Client: My target is a phage tail assembly protein from Micrococcales, possibly one domain of it: MATRRTSEKPKYQVVDGKLHAQTPEGEIILPLRFKTKLIRAARDIKNGQGDELDQFFYIIDALGDFDTLAVIDELDFVEETTPLVMEFFKAFGEQQRATTGESRASSN

My starting nanobody is: QVQLVESGGALVQPGGSLRLSCAASGFDAKYFSRRWYRQAPGKEREWVAGMSGLDRTPSYEDSVKGRFTISRDDARNTVYLQMNSLKPEDTAVYYCNVGVLNDYWGQGTQVTVSS

Predicted structure:
Amino acid sequence: MATRRTSEKPKYQVVDGKLHAQTPEGEIILPLRFKTKLIRAARDIKNGQGDELDQFFYIIDALGDFDTLAVIDELDFVEETTPLVMEFFKAFGEQQRATTGESRASSN
Amino acid sequence: QVQLVESGGALVQPGGSLRLSCAASGFDAKYFSRRWYRQAPGKEREWVAGMSGLDRTPSYEDSVKGRFTISRDDARNTVYLQMNSLKPEDTAVYYCNVGVLNDYWGQGTQVTVSS
């Protein structure tokens, strides 16, 4: 058995700038790049008082990915949805740091 | 294992300044919204300031704009609230919160503004 691959995928993995999440209801693939206007709108929910759950669903709804929403809607909220939201924000934050935090993007 | 610990509350004269700290442990809070609330005696807890997890943009309740500044130190997993030009109406227990853990609170720190 020189090369035996496990059939199990990581629960969460960033592949080609997208978050891949394995769930009991199927695989979810979420983008991690968004237009500035979407980020500003999500940030400004509830006059800046929106939490990560509010912001997550605002973003996902705005993407219009009905198939992804259908999977999320069937997830256990505590065991699956909340960890997914946490991983999304972690992955989003890491993506930004990988592109801007290692260098001074605004060196002018 | 998640913990949030507020500190820096004190008795201070009107017009004075304080800096509150909220140290997080048990998770890396830098990815998430960081929020300050306060509760005065006989009143409901109210939102004071927050910093977005999406782009770190600060936001403030109208009565504290220009006087309070939220900031953070990711290396220390800590968020701060710099409170300047303090007024008696700012007297309250101040609490920090992480938006992804919406029901999770620190113990609070007392700020008293009095002559």

Where do they meet?

Consultant: On target helices bearing I39, R43, E52 and M86 to R97, plus the N47 to D51 loop. Numbering runs sequentially along each chain, without an antibody scheme. Every structure and outcome here is computed, and none is measured.

Client: The first round is Y31F/L54V. In CDR1, Y31 touches target K90, G93 and E94, hydrogen-bonding to E94. In CDR2, L54 nestles among target I39, A42, R43, Q55, F89 and F92. Better binder or worse?

Consultant: Far worse, by prediction, with no reliable pose. Losing the hydroxyl or shortening the leucine could be responsible.

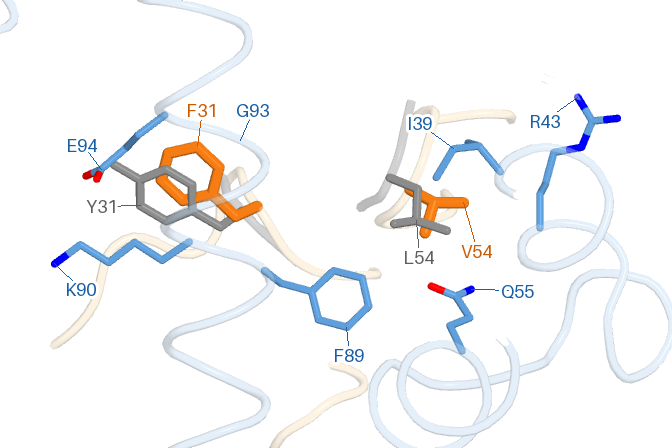
Y31F/L54V near target I39, F89 and E94, with old side chains gray, new ones orange and target residues blue. These views use one predicted model apiece and draw its polar contacts as dashes; some don't hold up in repeat predictions, and the text doesn't count them.

Client: Binder F32, in CDR1, rests against target E52, M86 and F89. Is F32Y worth synthesizing for tighter binding?

Consultant: Likely yes: it is predicted to bind better and becomes the baseline. Tyrosine keeps those contacts and hydrogen-bonds to the target's M86 backbone, which probably anchors the ring.

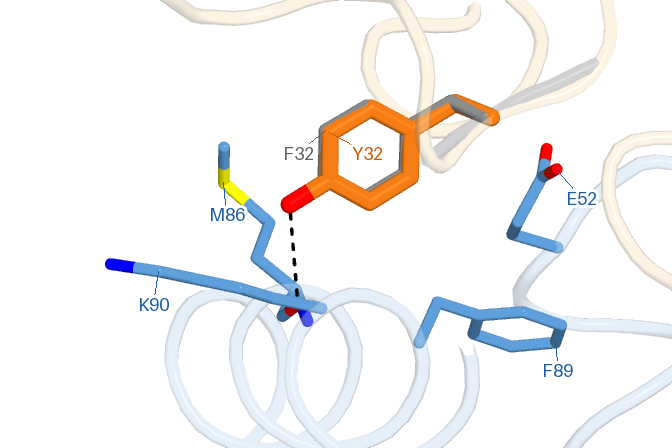
F32Y beside target E52, M86 and F89.

Client: Y32K replaces that ring and its bond to target M86. Claim: it binds about as well as the baseline. True or false?

Consultant: False; predicted binding is far worse, and no dependable pose emerges. A flexible, charged lysine presumably cannot reproduce the aromatic packing.

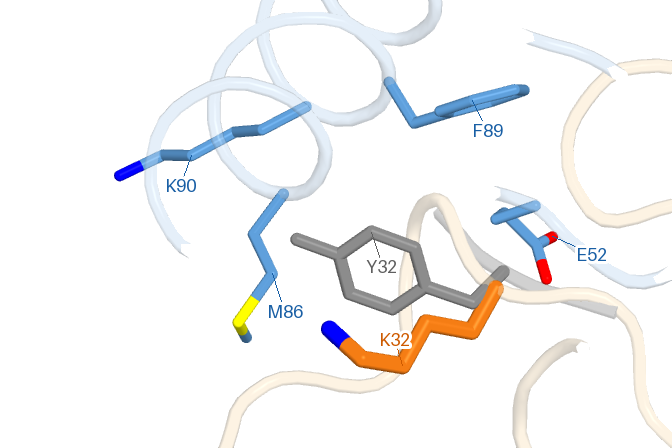
Y32K laid onto the baseline pose, near target E52, M86 and F89.

Client: In CDR3, V100 touches target E52 and M86, and its backbone hydrogen-bonds to E52. Is V100L a gain-of-affinity substitution?

Consultant: No, predicted affinity falls. Leucine also reaches target V85, and binder R35 gains a bond to the target's G50 backbone, but the backbone bond to E52 disappears. Extra bulk may displace the loop.

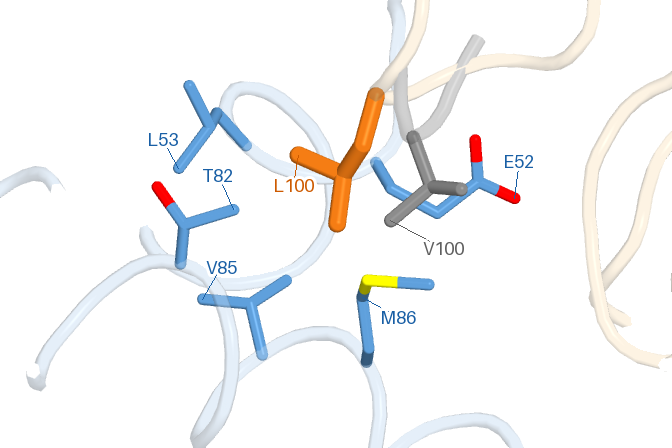
V100L beside target E52, V85 and M86.

Client: Y31L/L54M changes the tyrosine on target E94 and the leucine between target I39 and F92. Does binding improve over the baseline?

Consultant: No, modelled binding declines sharply. Without a trustworthy pose, I cannot separate the missing ring from the more flexible methionine.

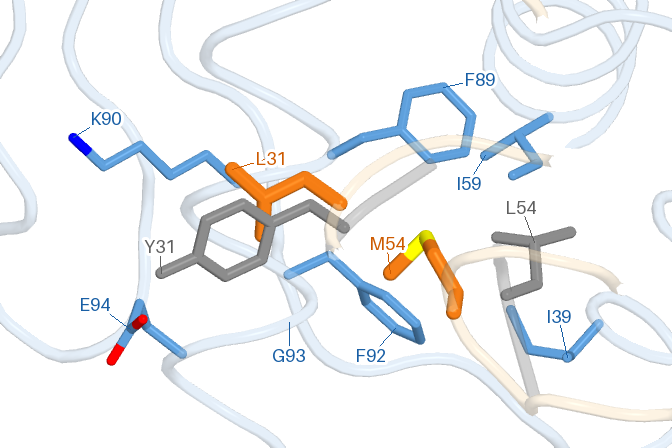
Y31L/L54M laid onto the baseline pose, near target I39, F92 and E94.

Client: In CDR1, S33 hydrogen-bonds to target E52 through both backbone and side chain, while binder V100 contacts target E52 and M86. Verdict on S33H/V100W?

Consultant: Predicted to be strongly detrimental, with no convincing placement. Two larger side chains may crowd target E52, though either could suffice.

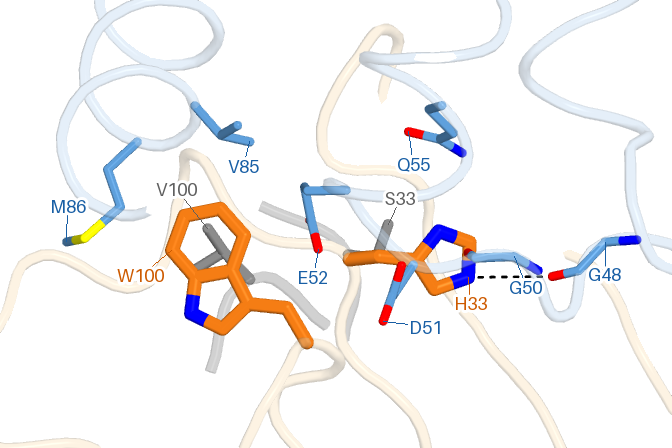
S33H/V100W near target D51, E52 and M86.

Client: Does Y32H, replacing the tyrosine against target E52, M86 and F89, make a better or worse binder?

Consultant: A much worse one, as computed. Histidine touches and hydrogen-bonds to target E52 but leaves M86 and F89. Binder Y31 and S33 lose side-chain hydrogen bonds, and R35 switches from the target's Q49 backbone to G50. The smaller, polar ring seems unable to cover the hydrophobic patch.

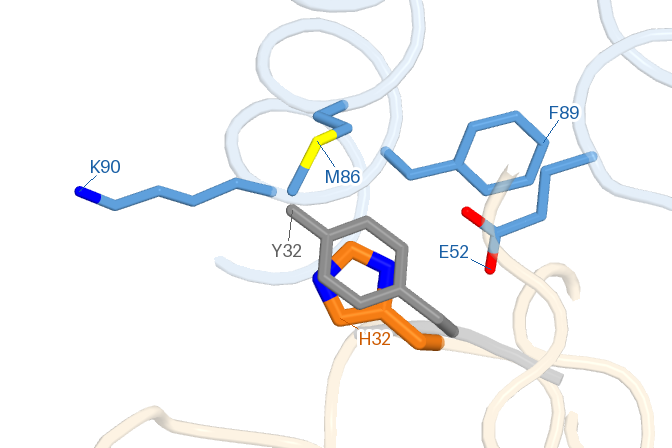
Y32H beside target E52, M86 and F89.

Client: Y31R/Y32I replaces the tyrosines bonded to target E94 and M86. Is it worth making?

Consultant: No, it is expected to bind far worse, and its pose is uncertain. Removing both rings plausibly strips away too much packing, but their shares are unknown.

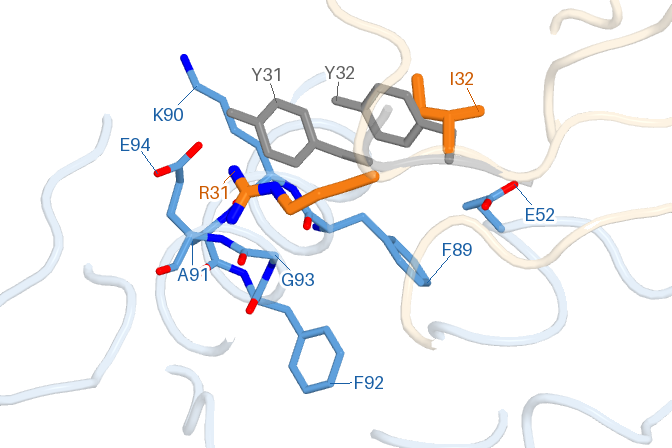
Y31R/Y32I laid onto the baseline pose, near target E52, F89 and E94.

Client: Binder Y32 bonds to the target's M86 backbone, and T57, in CDR2, touches and hydrogen-bonds to target R43. True or false: Y32F/T57S matches the baseline?

Consultant: False; it is predicted to bind worse. Binder F32 keeps its packing without the hydrogen bond, while S57 keeps its bond without the packing. The earlier F32Y result suggests the missing hydroxyl contributes.

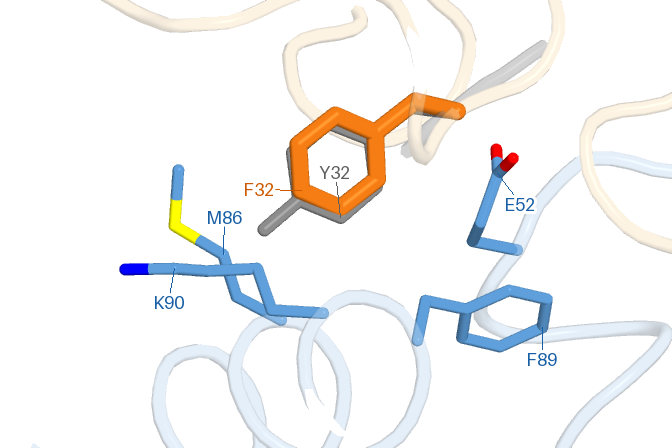
Y32F beside target E52, M86 and F89.

Client: L54V/T57Y alters the leucine in the target's I39, F89 and F92 pocket and the threonine on target R43. Does it gain affinity?

Consultant: No, predicted affinity is about unchanged, so the baseline stays. Valine retains only those three hydrophobic partners, and tyrosine lies against target R43 without a hydrogen bond. Binder S33 gains a bond to target Q55, while binder S52 leaves R43. Tolerance of valine here casts suspicion on Y31F in the first round, although the backgrounds differ.

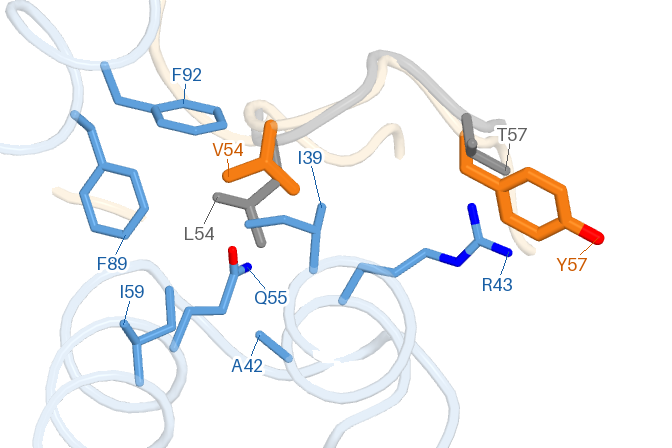
L54V/T57Y near target I39, R43, F89 and F92.

Client: In CDR2, D55 forms a salt bridge with target R43. Does D55T improve on the baseline?

Consultant: No, computed binding is on a par, and it is not kept. Threonine packs against target R43, which loses the salt bridge, its packing with binder S52 and L54, and its hydrogen bond to T57. The contacts don't explain why this costs so little.

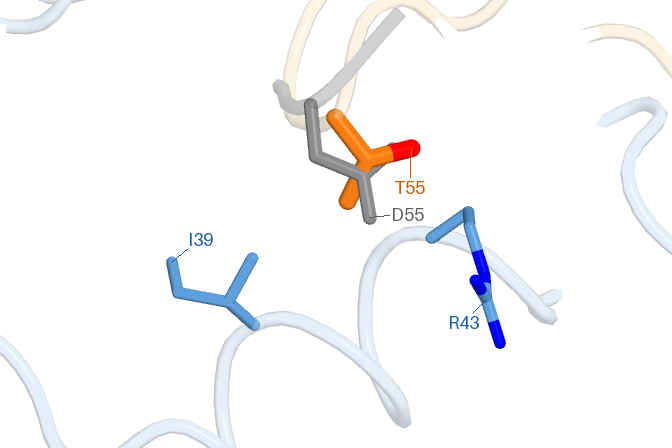
D55T beside target I39 and R43.

Client: Verdict on L54G, at the leucine touching target I39, F89, F92 and their neighbours?

Consultant: Severely detrimental in the prediction. Glycine makes no lasting contact, the pose shifts, and binder S52 and T57 lose hold of target R43. The pocket apparently needs a hydrophobic side chain.

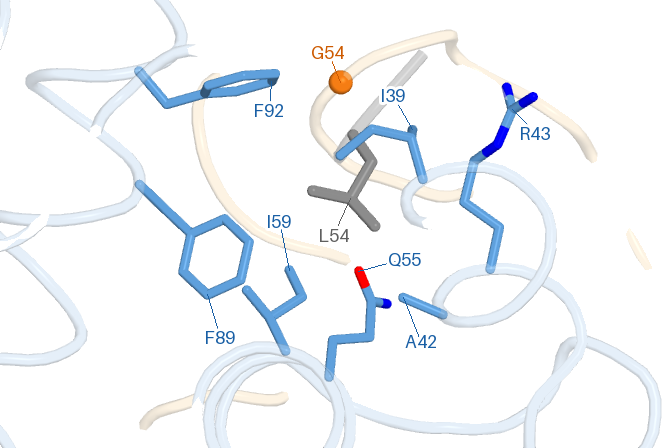
L54G amid target I39, R43, F89 and F92.

Client: In CDR1, R35 hydrogen-bonds to the target's Q49 backbone, and binder T57 bonds to target R43. Is R35H/T57Y better or worse?

Consultant: Better, by prediction, and both substitutions join Y32 in the baseline. H35 rests on target Q49 and Y57 on target R43. Binder K30 now touches target R97 and binder D55 touches target I39, while S52 loses its R43 packing. Ring packing may outweigh the lost hydrogen bonds, but neither substitution is tested alone.

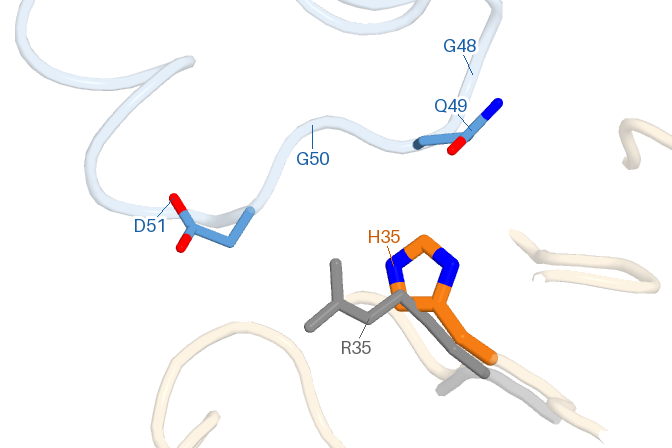
R35H beside target G48, Q49, G50 and D51.

Client: Binder Y32 bonds to target M86, and N102, in CDR3, hydrogen-bonds to target D51. Is Y32F/N102D worth synthesizing?

Consultant: No, expected binding is far worse, with no credible pose. Aspartate may repel target D51, compounding the loss of the tyrosine hydroxyl.

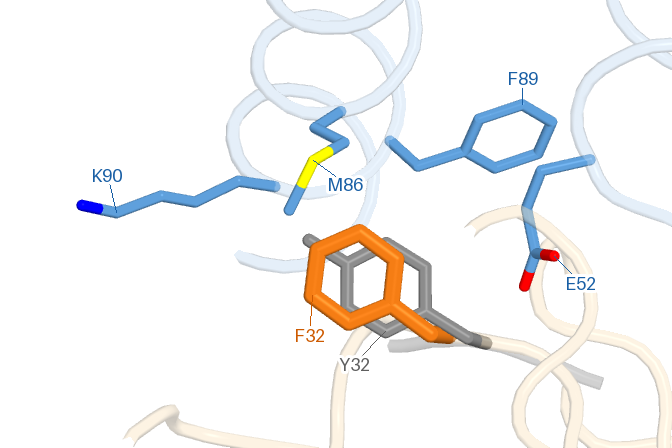
Y32F near target E52, M86, F89 and K90.

Client: Binder D55 now touches target I39 besides pairing with R43. Claim: D55G and the baseline bind about equally. True or false?

Consultant: False; modelled binding is far weaker. Glycine has no stable contact, and binder L54 loses target I39, though binder R56 no longer sits near the like-charged target R97. Since threonine is tolerated on the earlier baseline, lost packing or a looser loop may matter more than charge.

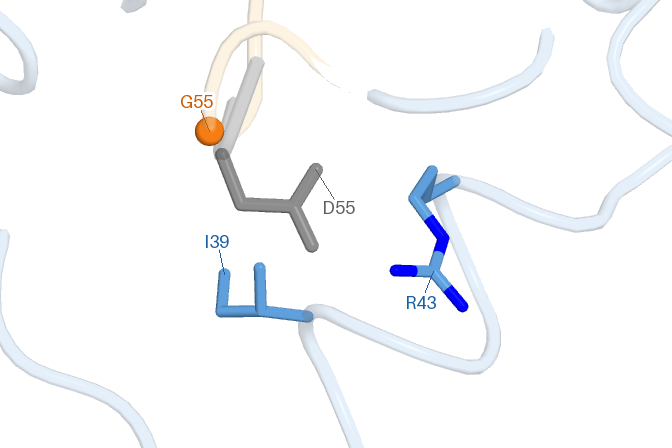
D55G beside target I39 and R43.

Client: Y31D/D55N changes the ring on target K90, G93 and E94 and the partner of target R43. Does affinity rise?

Consultant: No, predicted affinity drops steeply. D31 touches target K90 and forms a salt bridge with R97, N55 only grazes target I39 and R43, and binder L54 loses R43. The new charge pair apparently cannot repay the combined losses.

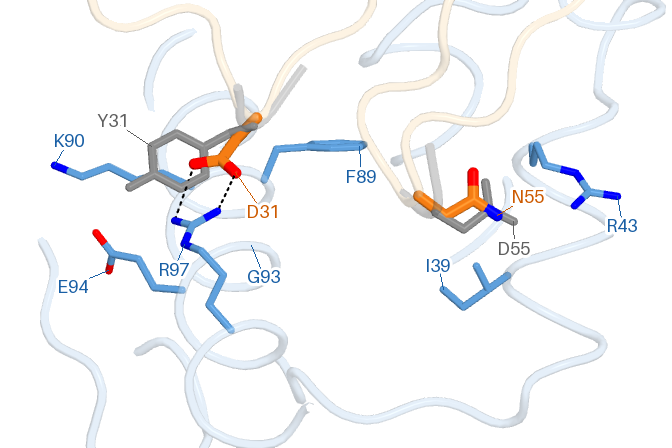
Y31D/D55N near target I39, R43, K90 and R97.

Client: Y31Q/L54F replaces the tyrosine bonded to target E94 and the leucine against target F89 and F92. Is binding improved over the baseline?

Consultant: No, it is predicted to decline greatly, leaving the pose unresolved. Phenylalanine may overfill the pocket, or glutamine may stand in poorly for a ring.

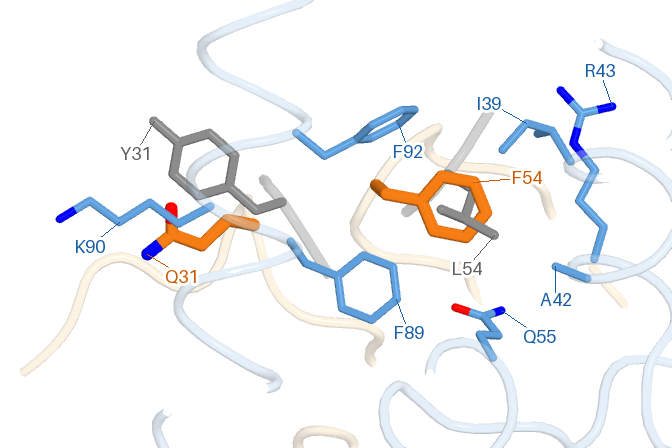
Y31Q/L54F near target I39, F89, K90 and F92.

Client: Binder S52, in CDR2, just brushes target R43 and Q55. Verdict on S52D?

Consultant: Highly detrimental, as computed, with no reliable pose. Such faint contacts don't explain it; perhaps a larger, charged group is costly to bury here, even near an arginine.

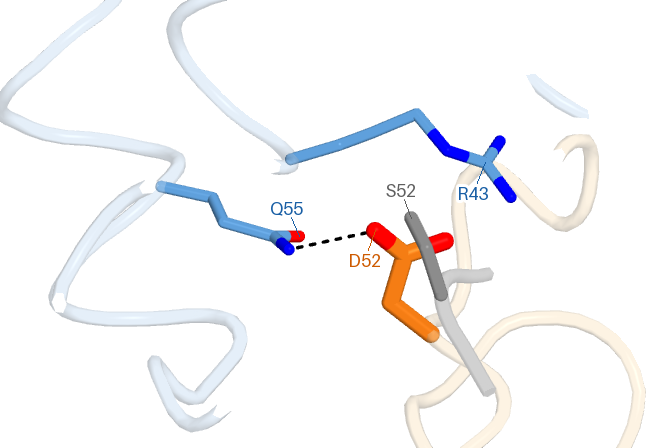
S52D beside target R43 and Q55.

Client: Which design comes out best overall?

Consultant: F32Y/R35H/T57Y, predicted to bind far better than the start, with a confidently modelled interface: QVQLVESGGALVQPGGSLRLSCAASGFDAKYYSRHWYRQAPGKEREWVAGMSGLDRYPSYEDSVKGRFTISRDDARNTVYLQMNSLKPEDTAVYYCNVGVLNDYWGQGTQVTVSS

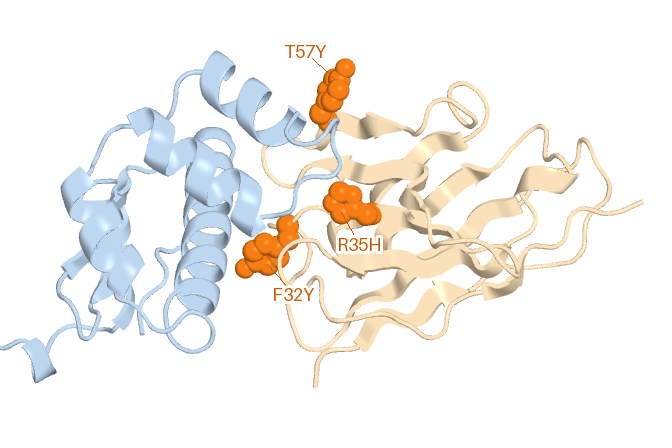
The final complex, with the target pale blue, the binder pale orange and the F32Y/R35H/T57Y side chains as orange spheres.

Client: What does this target want from a binder?

Consultant: The predictions favor tyrosine at binder position 32, covering target M86 and F89 while bonding to the backbone, and a medium-sized hydrophobic residue such as leucine at 54, filling the target's I39, F89 and F92 pocket. They also favor keeping Y31, although it is only ever changed alongside another residue. Compact S33 and V100 suit target E52, neutral N102 suits target D51, and H35 and Y57 together supply rings for target Q49 and R43.

They argue against glycine at binder positions 54 and 55, lysine or histidine at 32, extra bulk at 100, and aspartate at 52 or possibly 102. Overall, they favor adding polar contacts where the existing packing is preserved.